Engineer: The target is lipoprotein YajG: MGVTVSINGADQRTDQALAKINRDGQLIVLTPSRDLRFLLQEALEKQMSARGYMIGTGGPVALQIVVNQLYADVSEGNLRHNITARADISIISQAANGNKQVKNYRSTYNVQGALTATNEKITNAVNTVLGDVINDMAQDTTVSSFIKANA
The starting design is a 70-residue minibinder: SMTEKERENKEKRRAAAAILQELAKTGLSEEEKRAKALELFLAKFGDSDDNRKIFEIFLLEHVLINLSPQ

Predicted complex (target, then binder):
Amino acid sequence: MGVTVSINGADQRTDQALAKINRDGQLIVLTPSRDLRFLLQEALEKQMSARGYMIGTGGPVALQIVVNQLYADVSEGNLRHNITARADISIISQAANGNKQVKNYRSTYNVQGALTATNEKITNAVNTVLGDVINDMAQDTTVSSFIKANA
Amino acid sequence: SMTEKERENKEKRRAAAAILQELAKTGLSEEEKRAKALELFLAKFGDSDDNRKIFEIFLLEHVLINLSPQ
Repeated sequence: MGVTVSINGADQRTDQALAKINRDGQLIVLTPSRDLRFLLQEALEKQMSARGYMIGTGGPVALQIVVNQLYADVSEGNLRHNITARADISIISQAANGNKQVKNYRSTYNVQGALTATNEKITNAVNTVLGDVINDMAQDTTVSSFIKANA
Repeated sequence: SMTEKERENKEKRRAAAAILQELAKTGLSEEEKRAKALELFLAKFGDSDDNRKIFEIFLLEHVLINLSPQ
């Protein structure tokens, strides 16, 4: 007999770019191949289903997963580059009784290399921090504890 | 603060992601990519029950996005 939770994704970023790179005087803006709201919602749905929850409406707790930051800061000099990727994700739990919990998941990943930063390396850095956050969500028990206390 | 075990597991998960991202360039099937990635992961960290479990959990949780020019 599983508890039902509702899940929706939200995007609070002020800039949708995942990276911005100069290439021969032209600014190249890299964006995600998937809408992050739905990507994150799907990830949380899979995790909560694996924990035994039903996904739907009308349950005692609503969950919202919010992307606050996901980007790679790329710095290029003549001989070297630096990539710093950051992810900041929140899960907001809201009970029908008015209780609310916000849990934050953050990750940072830095890598340096010779010459210019390739799109592949930038992509890897973004996926590294995204994966860190998704895994941290999967290992965390505070959302389930909130649901149990407020169901 | 993060424990030594948690730090080691994070390192292993990041390595698994890097391996799978390299294999994404190949024409291998998804099943072949996962099998090869496991092989390479175990070669790097040792073939143990713990490392196999870490890799299996990683696969269940792993999400990749591609970055495209606007």
How does it sit?

Analyst: It has no reliable placement on the target. All structures and binding effects here, however plausible, are computed rather than measured.

Engineer: Are the binder mutations R14E and E61R, in its first and third helices, deleterious to binding?

Analyst: Neither original residue has contacts we can trust. Yes, the pair is predicted to be deleterious, so the start stays. The variant is also unplaced, leaving no structural explanation.

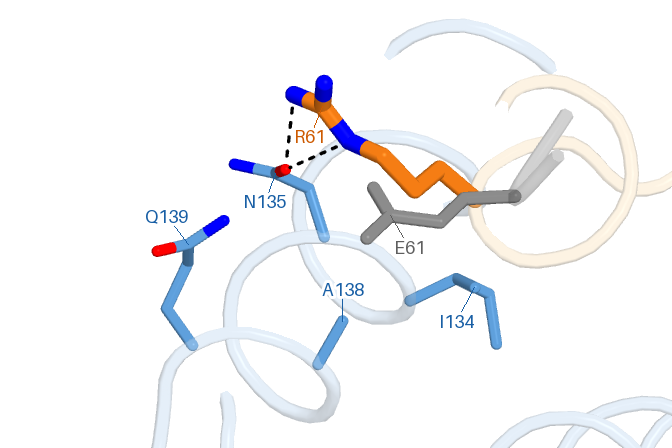
E61R near target Ile134, Asn135 and Ala138, with the old side chain gray, the new orange and target residues blue. Throughout, dashed lines are the polar contacts of just the one model drawn; the text follows the consensus of the predictions, so the two can differ.

Engineer: Will A17Q and L60F, in those same helices, let the binder engage more strongly?

Analyst: The old contacts are again unknown. Yes, far more strongly in the prediction, and both carry forward. Binder Gln17 rests against target Asn127 and hydrogen-bonds to its backbone, while binder Phe60 meets target Lys46 through packing and a backbone hydrogen bond. Either may anchor the pose.

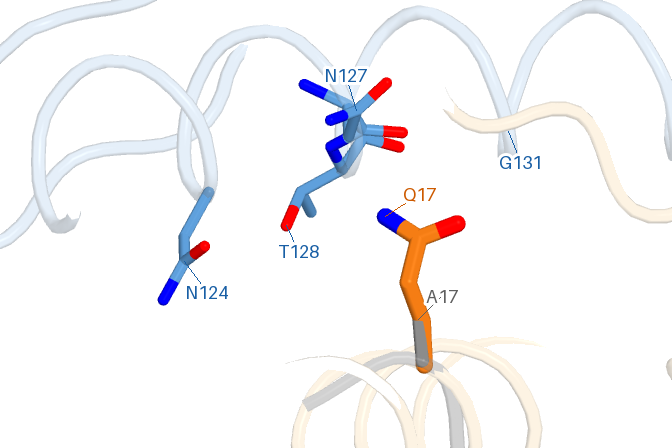
A17Q near target Asn127, Thr128 and Gly131.

Engineer: My colleague thinks I65S with L67K has poorer predicted binding than the best design so far. Is that true?

Analyst: The binder's loop residue Ile65 touches target Leu130 and bonds through its backbone to Asn127; its strand residue Leu67 nestles among target Leu18, Leu30, Thr123 and Val126. Yes, predicted binding is far poorer. No dependable pose remains, probably because polar side chains suit this greasy surface badly.

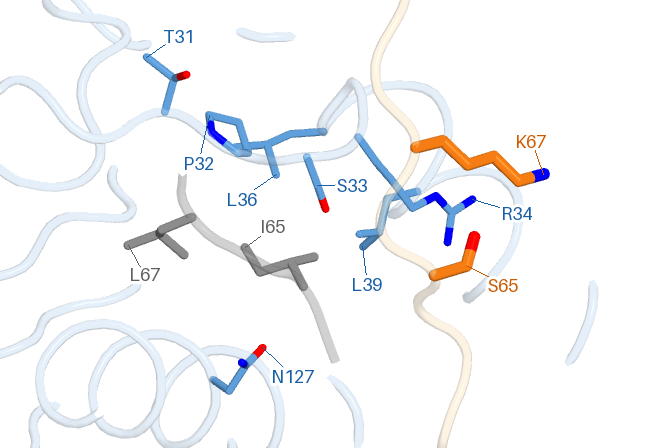
I65S and L67K overlaid on the earlier pose, near target Ser33, Leu36 and Asn127.

Engineer: Does L64G with I65F make a weaker or stronger partner?

Analyst: These binder loop residues both contact target Asn127, and Ile65 also meets target Leu130. Much weaker, the prediction suggests, with no settled placement. Glycine may loosen the loop, or phenylalanine may crowd it.

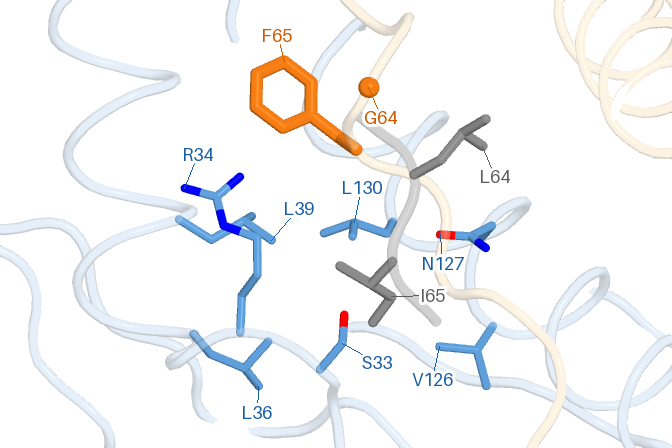
L64G and I65F overlaid on the earlier pose, near target Leu39, Asn127 and Leu130.

Engineer: What would you anticipate from R14W with Q17M?

Analyst: Binder Arg14 forms a salt bridge with target Asp132, hydrogen-bonds to Ser107 and Thr108, and lies against Tyr109 and Thr128. Binder Gln17 bonds to target Asn127. I expect a large decline. The pose becomes uncertain, plausibly because hydrophobic replacements cannot reproduce that polar network.

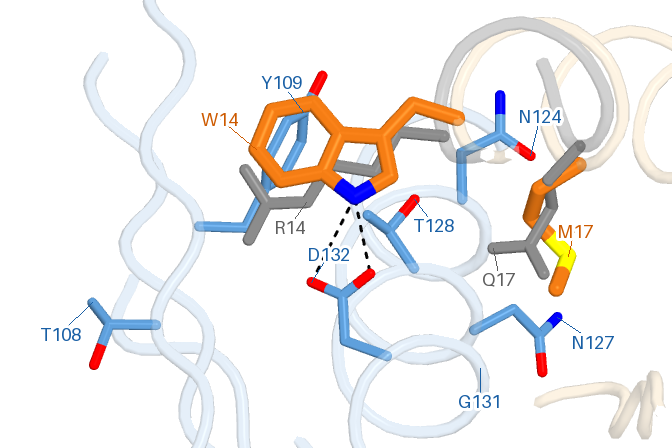
R14W and Q17M near target Tyr109, Asn127 and Asp132.

Engineer: True or false: S68F changes binding very little.

Analyst: Ser68, in the binder's strand, pairs backbone to backbone with target Thr31. False; predicted binding deteriorates sharply, without a reliable pose. The bulky ring may obstruct that pairing.

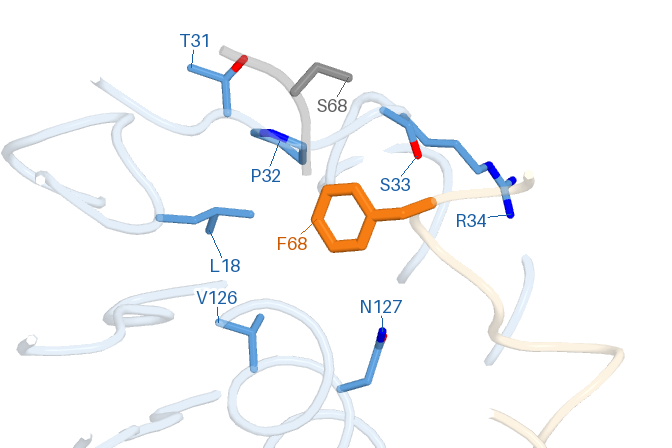
S68F overlaid on the earlier pose, near target Thr31, Pro32 and Ser33.

Engineer: Are F58V and F60W, in the third helix, deleterious?

Analyst: Binder Phe58 has no lasting target contact, and Phe60 leans on target Lys46. No; the pair is predicted to be highly advantageous and becomes the best design so far. Trp60 keeps those contacts, while Val58 just grazes target Asn135. Binder Glu61 switches from target Asn135 to Gln47, and binder Gln17 from target Asn127 to Gly131, suggesting the helices settle differently.

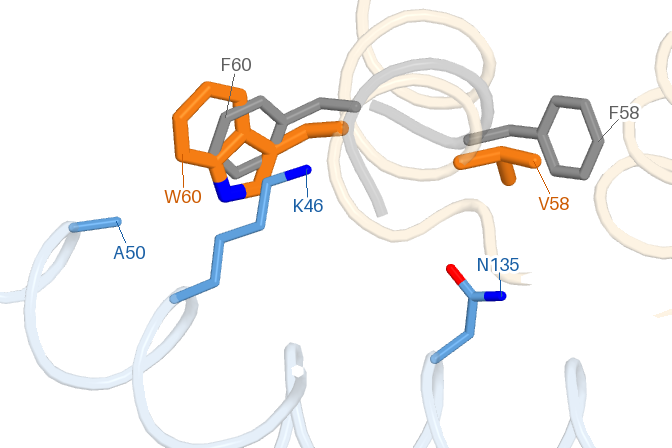
F58V and F60W near target Lys46, Ala50 and Asn135.

Engineer: Will R14F with V63Y strengthen engagement?

Analyst: Binder Arg14 still pairs with target Asp132, and the loop's Val63 fits against target Leu39 and Ile134. No, modelled engagement is far weaker, with no clear placement. Lost charge, a crowded loop or both could be responsible.

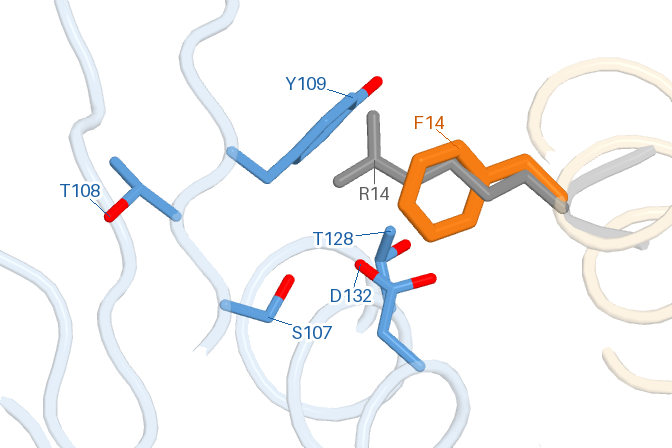
R14F overlaid on the earlier pose, near target Tyr109, Thr128 and Asp132.

Engineer: Is my colleague right that R13W makes predicted binding poorer?

Analyst: Arg13, in the binder's first helix, touches target Asn135 and forms a salt bridge with Asp136. Yes, predicted binding is poorer. Tryptophan bonds to target Gly131's backbone and covers Ile134, Asn135 and Ala138, but this apparently cannot replace the salt bridge. Binder Arg14 also loses its bond to target Thr108.

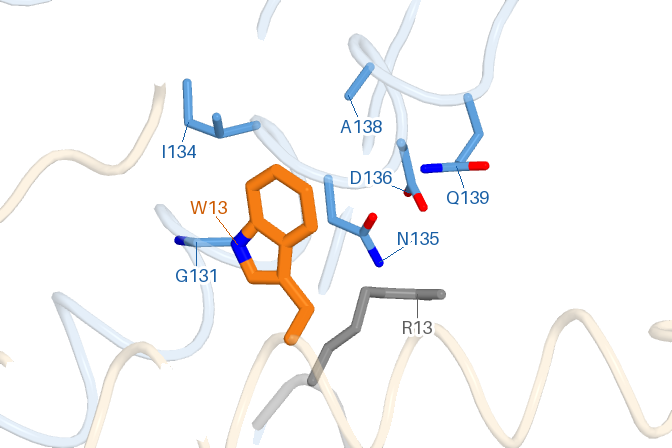
R13W near target Gly131, Asn135 and Asp136.

Engineer: Is the R14H, V58L variant a weaker or stronger partner?

Analyst: Binder Arg14 spans target Thr108, Tyr109, Thr128 and Asp132, while Val58 skims target Asn135. Far weaker, by prediction. Histidine touches Thr128 and hydrogen-bonds to Asp132 but makes no salt bridge, and leucine finds no steady contact. Histidine's shorter, mostly neutral side chain may contribute.

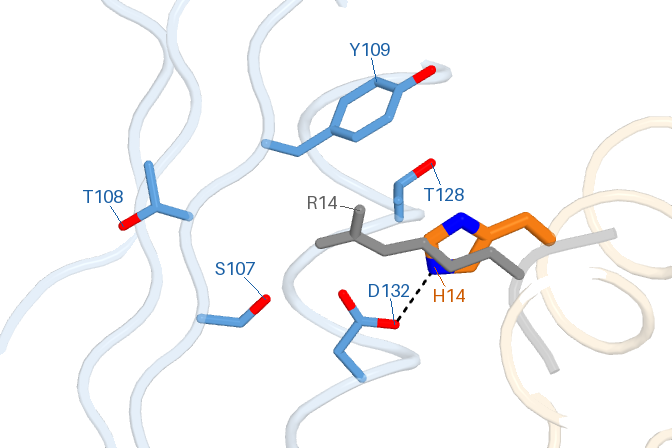
R14H near target Tyr109, Thr128 and Asp132.

Engineer: What outcome would you anticipate for K5R with L67K?

Analyst: Lys5, in the binder's first helix, has no regular partner, while Leu67 occupies the patch around target Leu18 and Leu30. A steep decline is predicted. The pose shifts, with binder Lys67 touching target Arg34 and pairing with Glu42, and binder Arg5 still unengaged. The new salt bridge seems a poor exchange for hydrophobic burial.

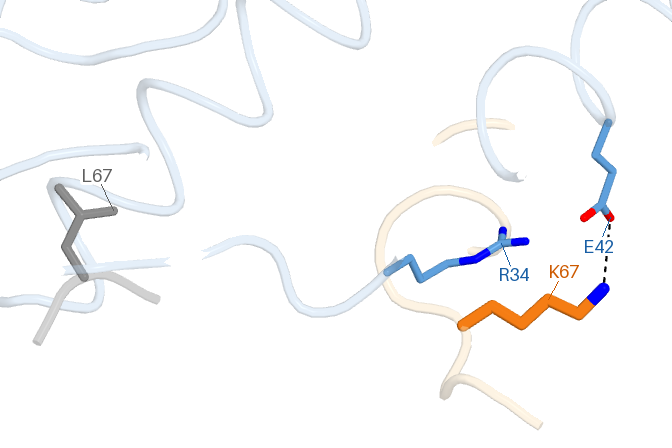
L67K near target Arg34 and Glu42, with the old binder overlaid on the new pose.

Engineer: True or false: W60D changes binding very little.

Analyst: Binder Trp60 lies against target Lys46 and bonds to it through the backbone. True, as computed, and tryptophan stays. Aspartate loses the packing but keeps the backbone bond, and its negative charge near lysine may compensate.

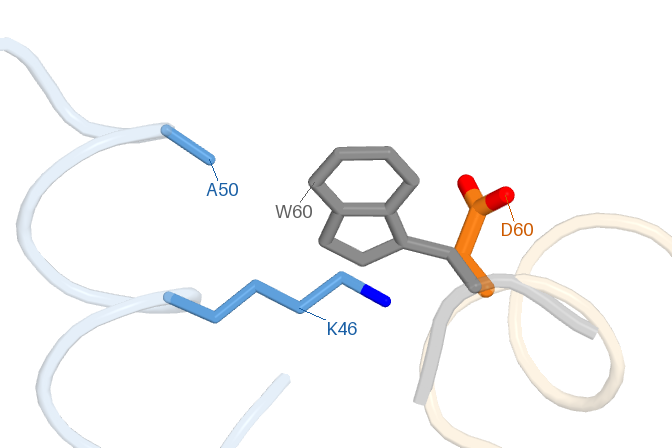
W60D near target Lys46 and Ala50.

Engineer: Is R14V alone deleterious?

Analyst: This step removes the arginine linking target Asp132 and Thr108. Yes, severely so in the prediction, and the pose becomes unreliable. With no accompanying mutation, the loss belongs to position 14, where valine presumably lacks the necessary reach and charge.

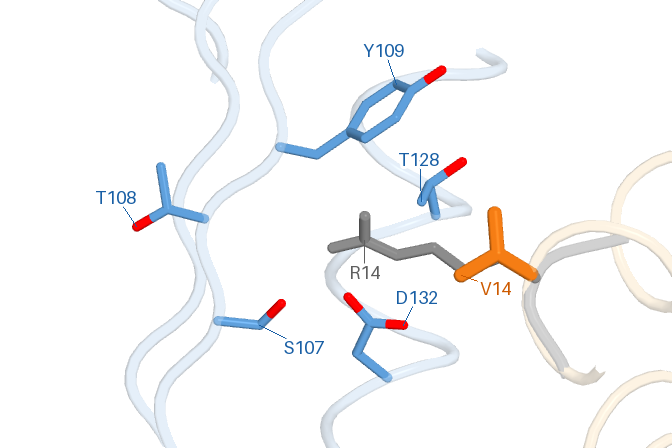
R14V overlaid on the earlier pose, near target Thr108, Tyr109 and Asp132.

Engineer: Will R14S with L64V make the binder engage more strongly?

Analyst: Binder Arg14 holds that same network, and Leu64 rests on target Asn127. No, far less strongly, as modelled, with no trustworthy pose. Losing arginine could suffice, so valine's share is unclear.

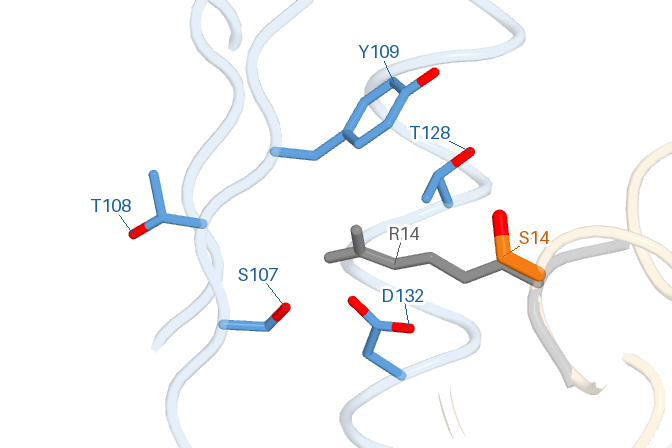
R14S overlaid on the earlier pose, near target Thr108, Thr128 and Asp132.

Engineer: My colleague expects poorer binding from R14W with W60Y. Your opinion?

Analyst: The outgoing residues engage target Asp132 and Lys46, respectively. Your colleague is right: predicted binding is much poorer, and placement is unresolved. Since binder position 60 tolerates even aspartate, I suspect the missing arginine.

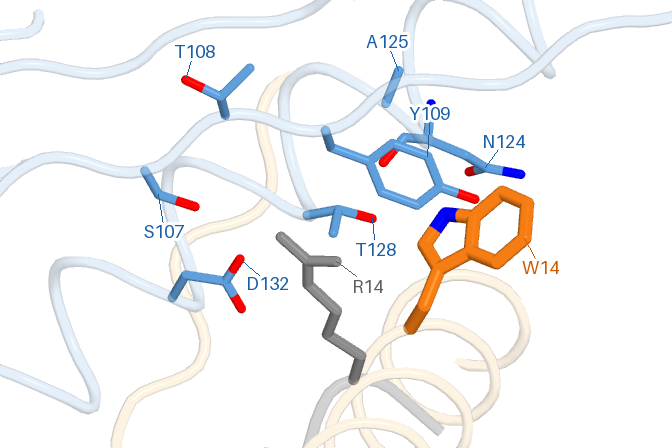
R14W near target Tyr109, Thr128 and Asp132.

Engineer: Do R13Y and Q17N make a weaker or stronger partner?

Analyst: Binder Arg13 pairs with target Asp136, and Gln17 lies over target Gly131. Much weaker, it appears from the prediction. Tyrosine contacts target Asn135 and Gln139 without a salt bridge, and asparagine scarcely reaches Gly131 and Asn135. Both charge and length may matter.

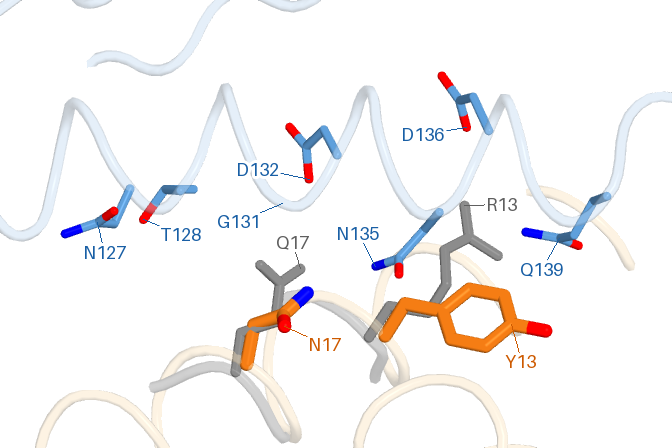
R13Y and Q17N near target Gly131, Asn135 and Asp136.

Engineer: What would you anticipate from L67F with S68V?

Analyst: Binder Leu67 fills the hydrophobic patch, and Ser68 pairs with target Thr31. A large decline is expected, with no secure pose. A larger ring or a branched neighbour may fit poorly, despite being hydrophobic.

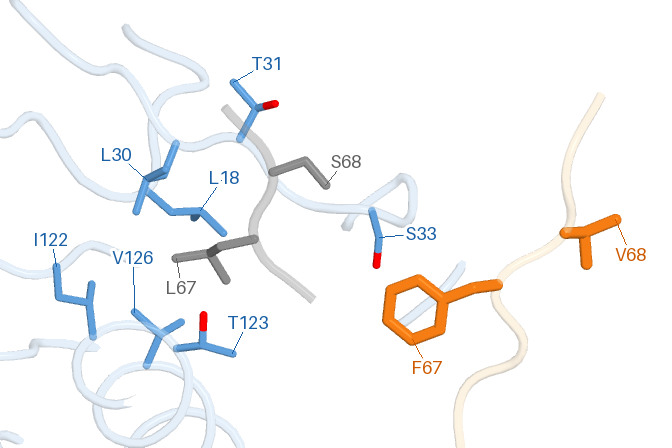
L67F and S68V overlaid on the earlier pose, near target Leu18, Leu30 and Thr31.

Engineer: True or false: W60F changes binding very little.

Analyst: Binder Trp60 contacts target Lys46. False; predicted binding improves, and the mutation is kept. Phenylalanine retains those contacts and adds target Ala50, perhaps fitting more snugly. This design differs from the A17Q, L60F variant only by F58V, so valine earns credit too, though its slight contact does not explain why.

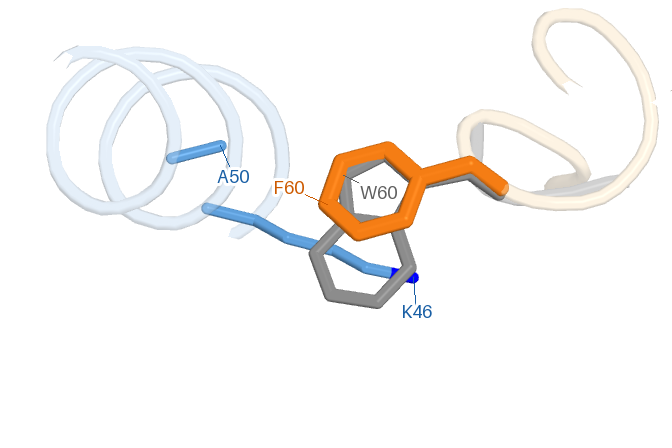
W60F near target Lys46 and Ala50.

Engineer: Are Q17M and I57V deleterious?

Analyst: Binder Gln17 now touches target Gly131 and hydrogen-bonds to Asn135; Ile57, in the binder's third helix, brushes target Asn135 and Gln139. Yes, they are predicted to be deleterious. Methionine only skims target Asn127 and Gly131, valine has no steady contact, and binder Arg13 loses its salt bridge. The lost polar interactions may explain it.

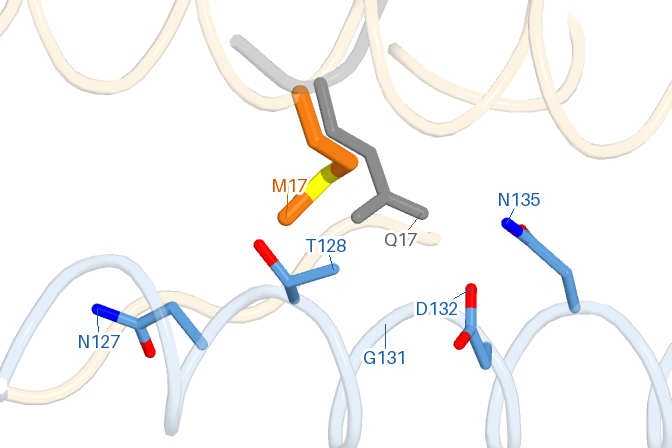
Q17M near target Asn127, Gly131 and Asn135.

Engineer: Which design is best overall?

Analyst: The one carrying A17Q, F58V and L60F, predicted to bind far better than the start, with a confidently modelled interface: SMTEKERENKEKRRAAQAILQELAKTGLSEEEKRAKALELFLAKFGDSDDNRKIFEIVLFEHVLINLSPQ

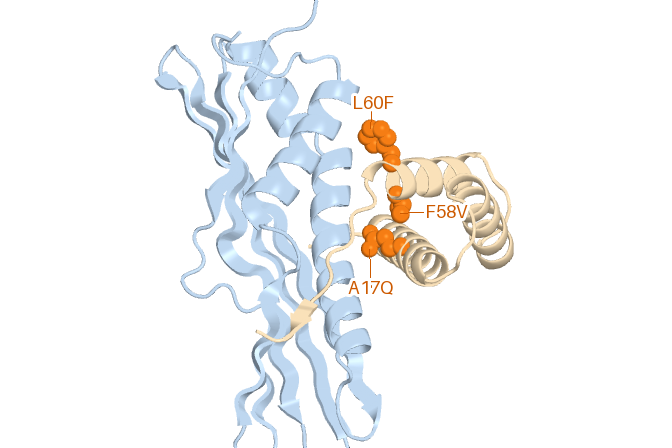
The final complex, target pale blue and binder pale orange, with side chains that differ from the start as orange spheres.

Engineer: What does this target want from a binder?

Analyst: In the first helix, the predictions favor long polar side chains: Arg13 and Arg14 facing target Asp136 and Asp132, and Gln17 reaching target Asn135. In the third, they favor valine at 58, phenylalanine at the fairly tolerant position 60, and Glu61 beside target Gln47.

Beyond that, they favor aliphatic residues at binder positions 63 to 65, Leu67 in the patch around target Leu18 and Leu30, and a small Ser68, with binder residues 66, 68 and 70 pairing along the target backbone at Ser33, Thr31 and Val29. They argue against removing either arginine or adding charge or aromatic bulk to that loop and strand, although much of the evidence there comes from paired mutations.